Mutational analysis of a minibinder against a Rhodobacterales nuclease domain-containing protein

The target was a nuclease domain-containing protein from Rhodobacterales.

Target sequence: MSYYNPHLMTKVVSSHIMKAANGKPCTLRIASFYPGHTCSSDDTTVGCHLSAGGKGTSTKETVLAVSFGCKACHDILDGRDWKRTEYIKEKYPMAFMERVLSSLIETQAMLVDDGLIVVPGAKILRSY

Starting binder sequence: MSEESKPSFKRFDKLVKKAEEAVEILVKNDPDAQDAAEELKEFIKSMKEEGEKFKKKVEKKRRS

Modelled complex:
Amino acid sequence: MSYYNPHLMTKVVSSHIMKAANGKPCTLRIASFYPGHTCSSDDTTVGCHLSAGGKGTSTKETVLAVSFGCKACHDILDGRDWKRTEYIKEKYPMAFMERVLSSLIETQAMLVDDGLIVVPGAKILRSY
Amino acid sequence: MSEESKPSFKRFDKLVKKAEEAVEILVKNDPDAQDAAEELKEFIKSMKEEGEKFKKKVEKKRRS
């Protein structure tokens, strides 16, 4: 038992997680909260780090707090699109928080489906 | 507008609970993922705290 290769039991690899976003549909889907705005095309989808207080750095490669965000949603999440970010957080603060949490859960399910997260009983986690 | 924007705290609480359960399963079954799971715990905790602040704001408004 102690001779088990932990890399075989642990499939969480940050570089693969961020690359898993390529071509995926946006799970973040926060852009549509702003009137007349919408998600960018799926080919813009990247791994988006979800940070508790902006403490995340660009070098965090082993993170599970990720969502798959298109360019429009990623810019809103990170506050680069400050006008839409402020609007959404002011008008729909609870719905925004719910959408971000939903995106985390949806993204985790996709990572499990891709085999990038392997949890004993993963079928139970997904089958609920 | 308060009727349409009347928050469903139950949905938010359910989402927080689901996220917390996913972290617990991951940490329990893969101790080598603990650093990544810690970041996820911190994110979920911050979202829970933001939600609680919003709930208190709504509760204060109702009493006033």

All structures and binding outcomes described here were computed, not measured.

The Asp32→Gly/Ala36→Gln variant was predicted to bind the target about as tightly as the parent sequence, here the starting design. Binder loop residue 32 gave up a marginal contact with target Thr10. In the binder's second helix, Gln36 kept alanine's contact with target Leu64 but not with Thr62. Neither mutation was retained.

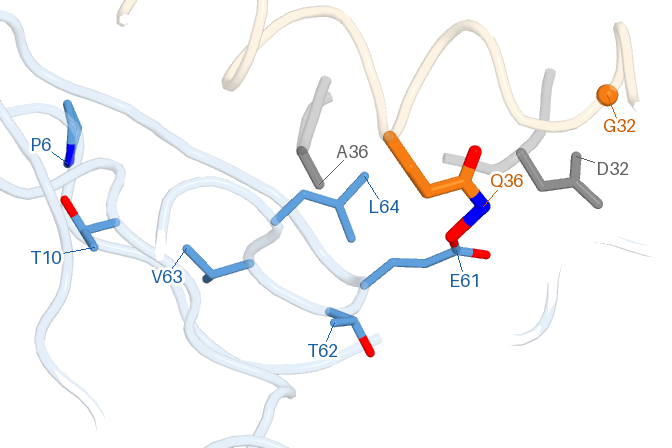
Ala36→Gln/Asp32→Gly near target Thr10, Thr62 and Leu64, with old side chains in gray, new ones in orange and target residues in blue. The close-ups each come from a single predicted structure, whose polar contacts are dashed; the text counts only contacts that most of the models share.

When the binder took on Ala22→Ile/Ile25→Leu, the predicted result was an improvement in binding. Both positions lay in the first helix. Ala22 had made no consistent contact, whereas Ile22 reached target Ile105 and Gln108; Leu25 preserved the packing against target Val119. The larger hydrophobic side chain at 22 plausibly filled unused space, although it was not tested alone. This variant became the parent sequence.

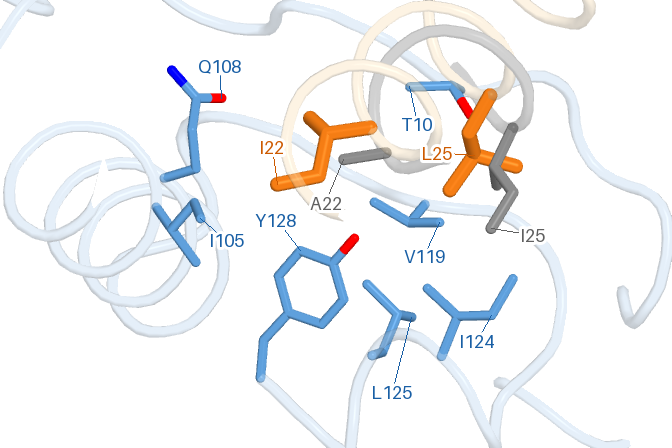
Ile25→Leu/Ala22→Ile with target Ile105, Gln108 and Val119.

For Pro7→Arg/Ser8→Ala, binding was expected to fall. In the binder's N-terminal loop, neither proline nor arginine at 7 engaged the target. Ser8 had grazed target Glu98, and Ala8 grazed both Glu98 and Met94. These peripheral contacts did not explain the decline, and the mutations were dropped.

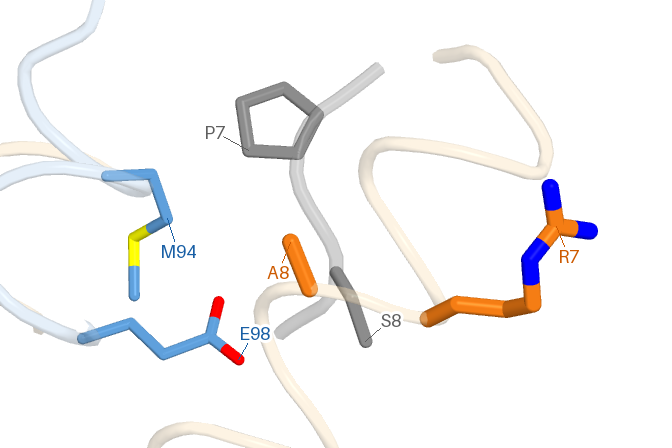
Ser8→Ala/Pro7→Arg with target Met94 and Glu98.

Relative to the parent sequence, Leu26→Phe/Gly51→Ile was predicted to bind worse. In the first helix, Phe26 stayed against target Leu64 and exchanged Thr10 for Ile117. In the second, Ile51 rested on target Met94 and Met97, which glycine had only brushed. However, binder Phe43 and Met47 lost target Ser51 and Val100, respectively, suggesting that the added bulk disturbed the fit elsewhere. The parent sequence was kept.

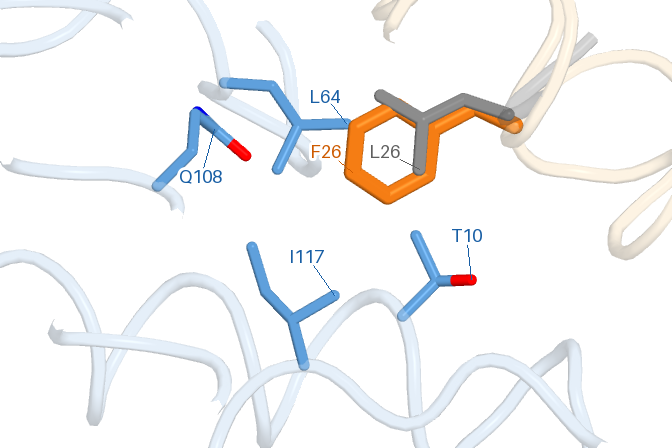
Leu26→Phe with target Thr10, Leu64 and Ile117.

According to the prediction, Phe43→Leu/Gly51→Val made the binder worse at holding the target. From the second helix, Phe43 had spanned target Leu50, Ser51, Val100 and Leu104, whereas Leu43 reached only Leu50 and Ala52. Val51 packed against target Met94, but the salt bridge from binder Arg11 to target Glu98 disappeared. Either removing the aromatic ring or enlarging residue 51 could have been responsible, and neither change was kept.

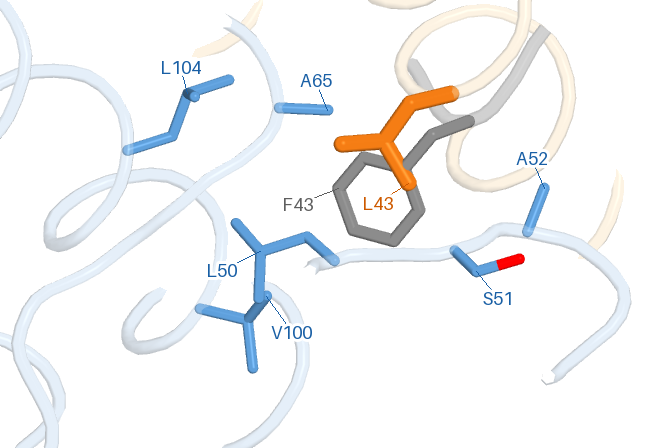
Phe43→Leu with target Leu50, Ala52, Val100 and Leu104.

Predicted binding after Asn29→Leu/Phe43→Tyr was on par with that of the parent sequence. At the end of the first helix, Leu29 lost asparagine's contact with target Pro120 and only skimmed Val118. Tyr43 retained target Leu50 and Ser51 but not Val100 or Leu104, so an aromatic ring against that target loop may have mattered more than the helix contacts. The variant was not adopted.

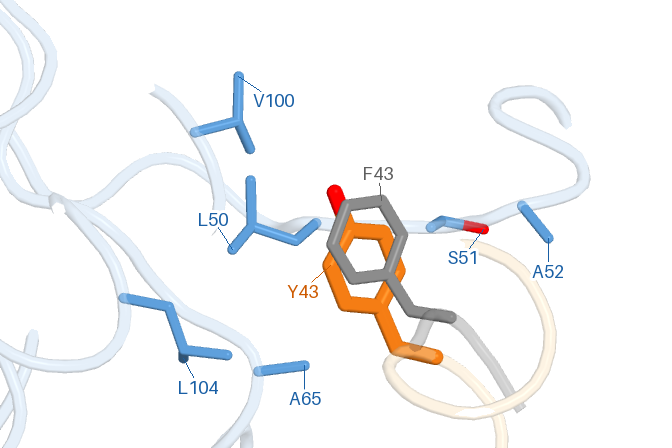
Phe43→Tyr with target Leu50, Ser51, Val100 and Leu104.

The modelled complex with the Leu25→Trp/Asp30→Gln/Glu39→His variant was less tight than that with the parent sequence. Trp25 remained on target Val119, and binder loop residue 30 moved its hydrogen bond from the backbone of target Lys11 to that of Val118. In the second helix, His39 met target Thr62 but lacked the negative charge that had paired Glu39 with target Lys60. The binder also shifted on the target, further obscuring the cause. All three mutations were discarded.

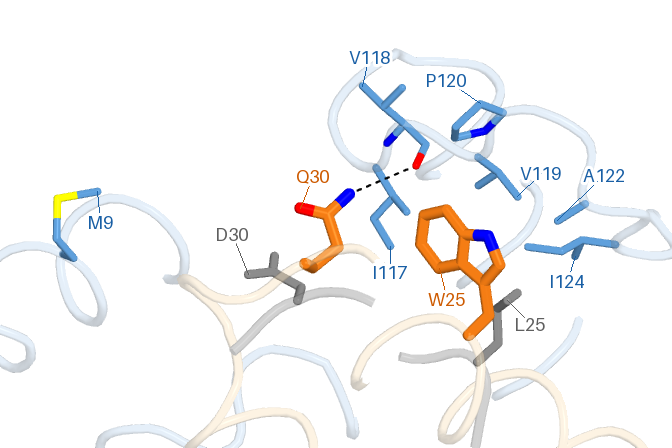
Asp30→Gln/Leu25→Trp with target Val118, Val119 and Pro120.

Introducing Glu21→Lys/Leu26→Ile/Asp30→Asn resulted in a predicted improvement in binding. First-helix residue 21 made no stable contact before or after. Ile26 kept target Leu64 and traded Thr10 for the more hydrophobic Ile117. Asn30 left target Thr10 and Lys11 to lie against Val118 and hydrogen-bond to its backbone, where an amide can act as a donor and a carboxylate cannot. Binder Phe26 and Gln30 had made similar contacts in poorer variants, so compact side chains may have suited these sites. All three mutations entered the parent sequence.

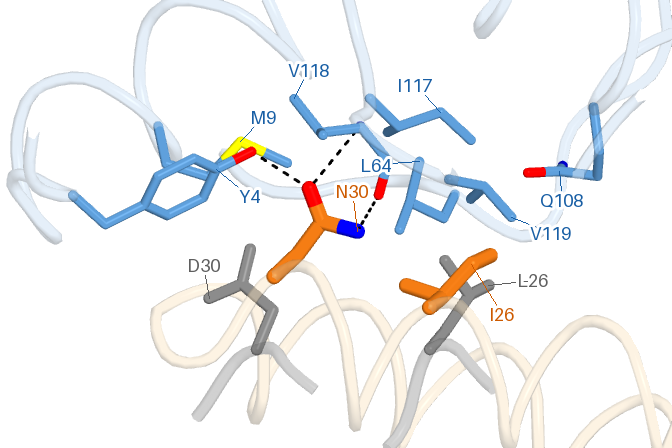
Asp30→Asn/Leu26→Ile with target Leu64, Ile117 and Val118.

For Phe12→Ala/Ala33→Ser, the model expected binding to fall. Phe12, in the first helix, had covered target Met94, Met97, Glu98 and Leu101, of which alanine kept only Glu98. In the binder's connecting loop, Ser33 lost target Met9 and scarcely reached Val12. Uncovering the largely hydrophobic patch beneath the ring was a likely cost, and the variant was set aside.

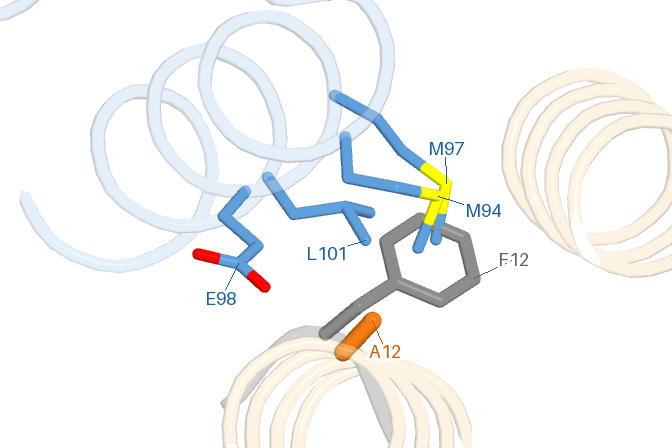
Phe12→Ala with target Met94, Met97, Glu98 and Leu101.

Compared with the parent sequence, Asn30→Gly/Ser46→Ala was computed to bind worse. Ala46, in the second helix, sat against target Ala52 just as serine had. Gly30 lost both the hydrogen bond and the packing at target Val118, while binder Ile22 and Ile26 came away from target Leu125 and Ile117. This suggested that Asn30 helped anchor the neighboring helix. Neither mutation was carried forward.

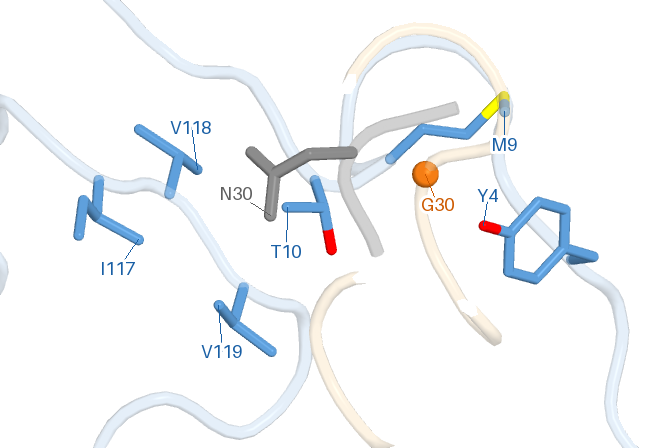
Asn30→Gly with target Thr10, Ile117 and Val118.

In the prediction, Arg11→Lys/Leu15→Glu/Phe43→Lys weakened the binder's hold on the target. In the first helix, Lys11 did not preserve arginine's salt bridge to target Glu98, and Glu15 left that like-charged residue while keeping target Leu101 and hydrogen-bonding to Ser102. Lys43 bonded to the backbone of target Leu50 but lost Ser51, Val100 and Leu104. The new hydrogen bonds apparently did not offset placing charges on mostly nonpolar surfaces. The parent sequence stood.

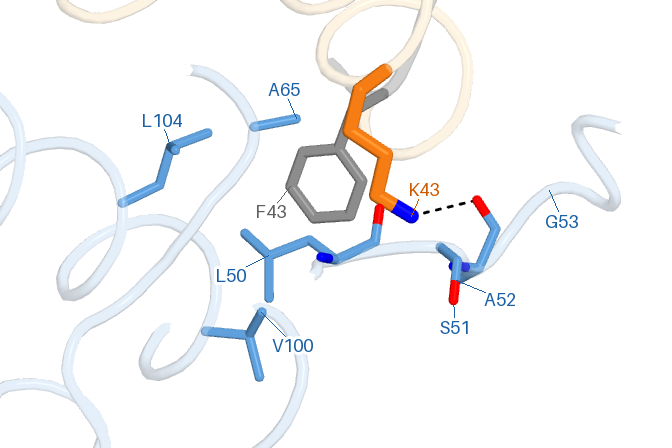
Phe43→Lys with target Leu50, Ala65, Val100 and Leu104.

Computed binding after Ala33→His/Glu49→Asp/Phe54→Tyr roughly matched that of the parent sequence. Loop residue 33 moved from target Met9 to Leu64, and second-helix residue 49 stayed out of contact. Further along that helix, Tyr54 kept target Pro93 and Met94 but lost Met97, so the added hydroxyl seemed tolerable. The mutations were not retained.

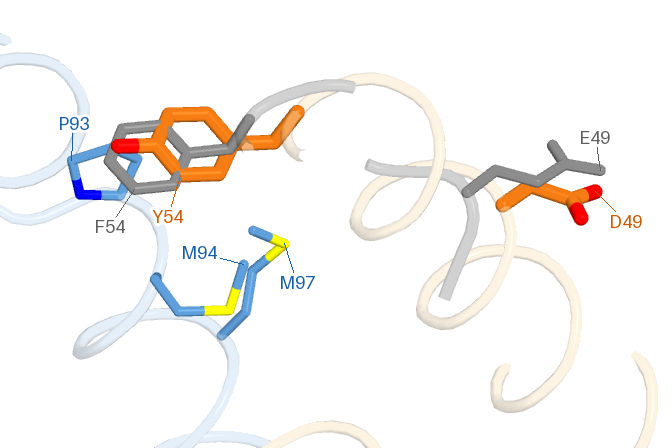
Phe54→Tyr/Glu49→Asp with target Pro93, Met94 and Met97.

The Phe12→Lys/Asn29→Thr variant was predicted to bind far less tightly than the parent sequence. Thr29 preserved asparagine's contacts with target Val118 and Pro120, but Lys12 retained only Met94 of the target patch that phenylalanine had covered. Binder Met47 and Glu50 also lost contacts on the same target helix. A flexible, charged chain was probably a poor substitute for the ring, and the variant was rejected.

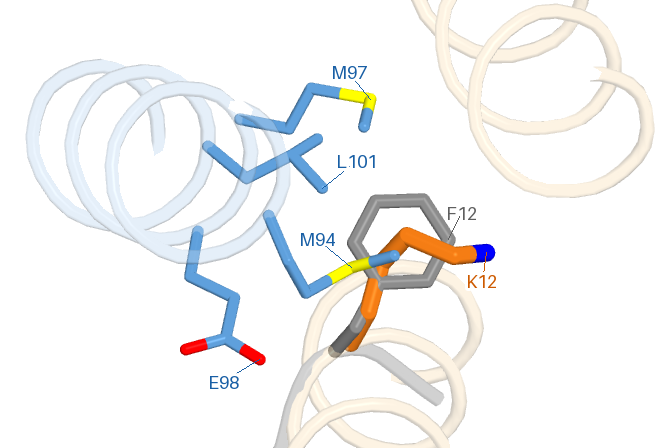
Phe12→Lys with target Met94, Met97, Glu98 and Leu101.

When the binder took on Phe12→Tyr/Ile26→Trp, the result was a large predicted loss of binding. Both new side chains kept their predecessors' packing partners, although residue 12 lost its backbone hydrogen bond to target Glu98, and binder Asn30 and Glu50 lost some packing. These changes did not readily account for so large an effect. A buried hydroxyl at 12 or crowding at 26 was possible, and both mutations were dropped.

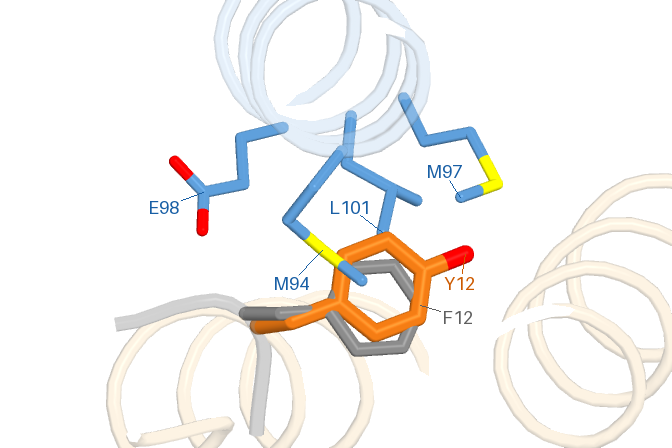
Phe12→Tyr with target Met94, Met97, Glu98 and Leu101.

For Phe9→Met/Asn29→Gln, binding was expected to fall sharply. In the binder's N-terminal loop, methionine still met target Met94, as phenylalanine had. The longer Gln29 left target Val118 and Pro120 for Ala122, and binder Phe12 lost its backbone hydrogen bond to target Glu98. Because leucine at 29 had seemed tolerable earlier, removal of the ring at 9 may have contributed, but the contacts did not settle this. The parent sequence was unchanged.

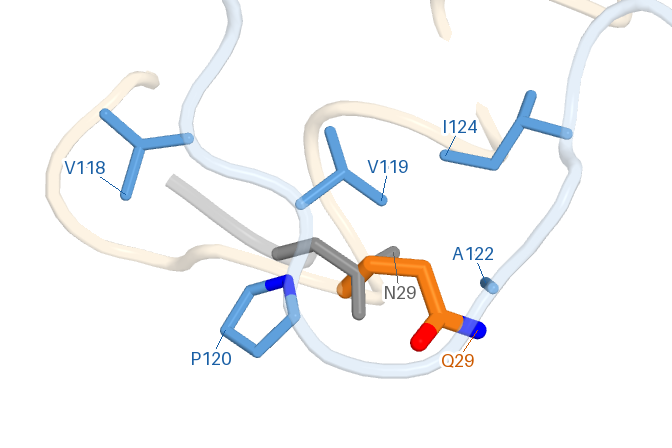
Asn29→Gln with target Val118, Pro120 and Ala122.

Relative to the parent sequence, Asp32→Glu/Leu40→Gly bound worse in the model. Asp32 had lain against target Asn5 and Met9, but Glu32 found no lasting partner. Leu40, in the second helix, had bridged target Leu64, Ala65 and Leu104, whereas glycine hardly reached Ala65. Glycine both removes hydrophobic surface and tends to destabilize helices, making it the likelier cause. Neither mutation was kept.

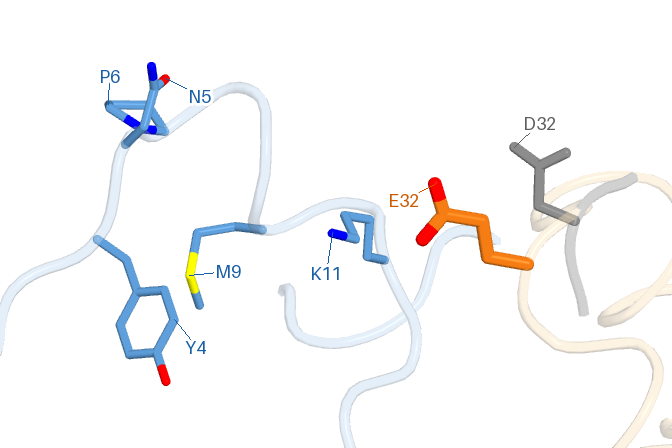
Asp32→Glu with target Asn5, Pro6 and Met9.

According to the prediction, Ser8→Ala/Asn30→Asp/Asp32→Asn left the binder less able to hold the target. Residue 8 remained peripheral, and Asn32 lost target Asn5 and Met9. Restoring aspartate at 30 replaced the hydrogen bond and packing at target Val118 with a contact to Met9, consistent with a preference for the short, neutral amide there. The variant was discarded.

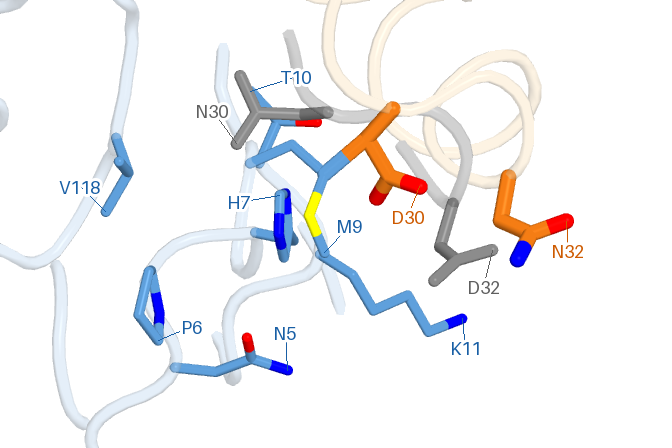
Asn30→Asp/Asp32→Asn with target Asn5, Met9 and Val118.

Predicted binding after Asn30→Lys/Asp32→Arg was far worse than that of the parent sequence. Lys30 only brushed target Val118, without the hydrogen bond, and Arg32 lay against target Tyr4 instead of Asn5 and Met9. Binder Ile26 also lost target Ile117. Long, positively charged side chains appeared to fit this loop poorly, and they were not carried forward.

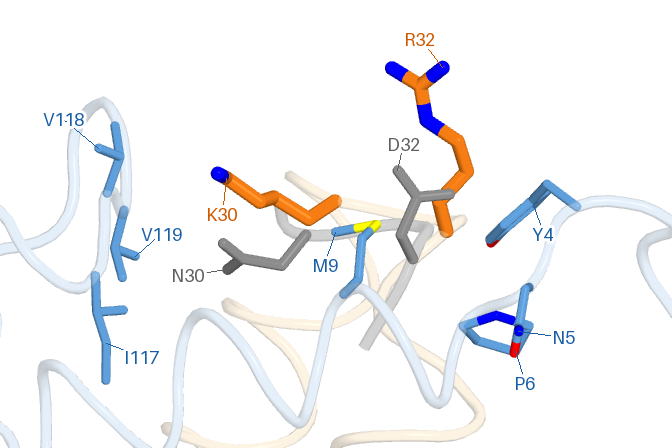
Asp32→Arg/Asn30→Lys with target Tyr4, Asn5, Met9 and Val118.

The modelled complex with the Ala33→Leu/Ser64→Gln variant was tighter than that with the parent sequence. Binder Ala33 had contacted target Met9, whereas Leu33 reached target Val13 and Leu64, and binder Ala36 gained target Val63. The binder's C-terminal residue made no consistent contact in either form, so hydrophobic packing by Leu33 was the more plausible source of the gain. Both mutations were retained.

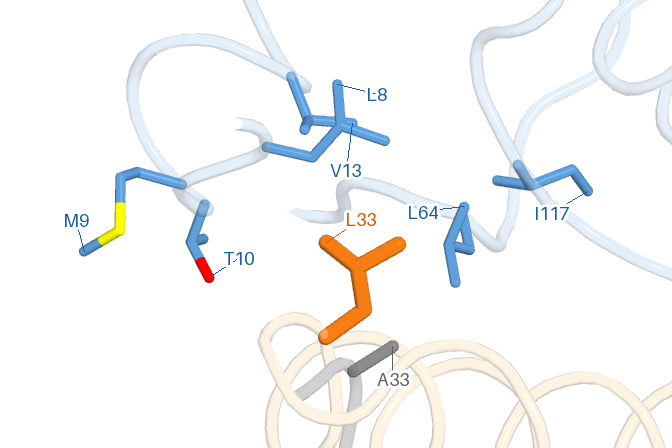
Ala33→Leu with target Met9, Val13 and Leu64.

This variant was the best overall. It carried Glu21→Lys/Ala22→Ile/Ile25→Leu/Leu26→Ile/Asp30→Asn/Ala33→Leu/Ser64→Gln and was predicted to bind far better than the starting design, with a confidently modelled interface.

Final binder sequence: MSEESKPSFKRFDKLVKKAEKIVELIVKNNPDLQDAAEELKEFIKSMKEEGEKFKKKVEKKRRQ

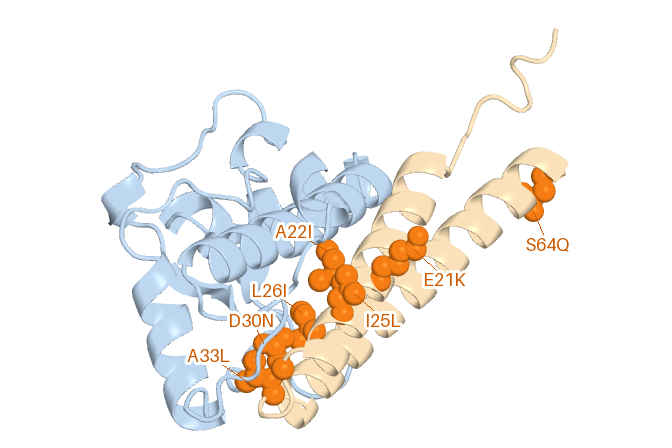
The final complex, with the target in pale blue, the binder in pale orange and side chains that differ from the start as orange spheres.

Overall, the predictions favored a broad hydrophobic interface with a few polar anchors, although single-position preferences were inferred from combined mutations. The core comprised binder Phe12 on target Met94, Met97 and Leu101, supported by binder Phe9, Leu15, Met47 and an aromatic residue at 54, together with Leu40 on target Leu64 and Leu104 and an aromatic residue at 43 on target Leu50. Improved variants placed medium-sized aliphatic side chains at binder positions 22, 25, 26 and 33, facing target Ile105, Val119, Ile117 and Val13, respectively. The favored polar anchors were binder Asn30, bonded to the backbone of target Val118, and binder Arg11, paired with target Glu98. The predictions disfavored binders that replaced Phe9, Phe12 or Asn30, put large aromatics at 25 or 26, enlarged Gly51, reduced Leu40 to glycine, or introduced charge at 12, 15 or 43.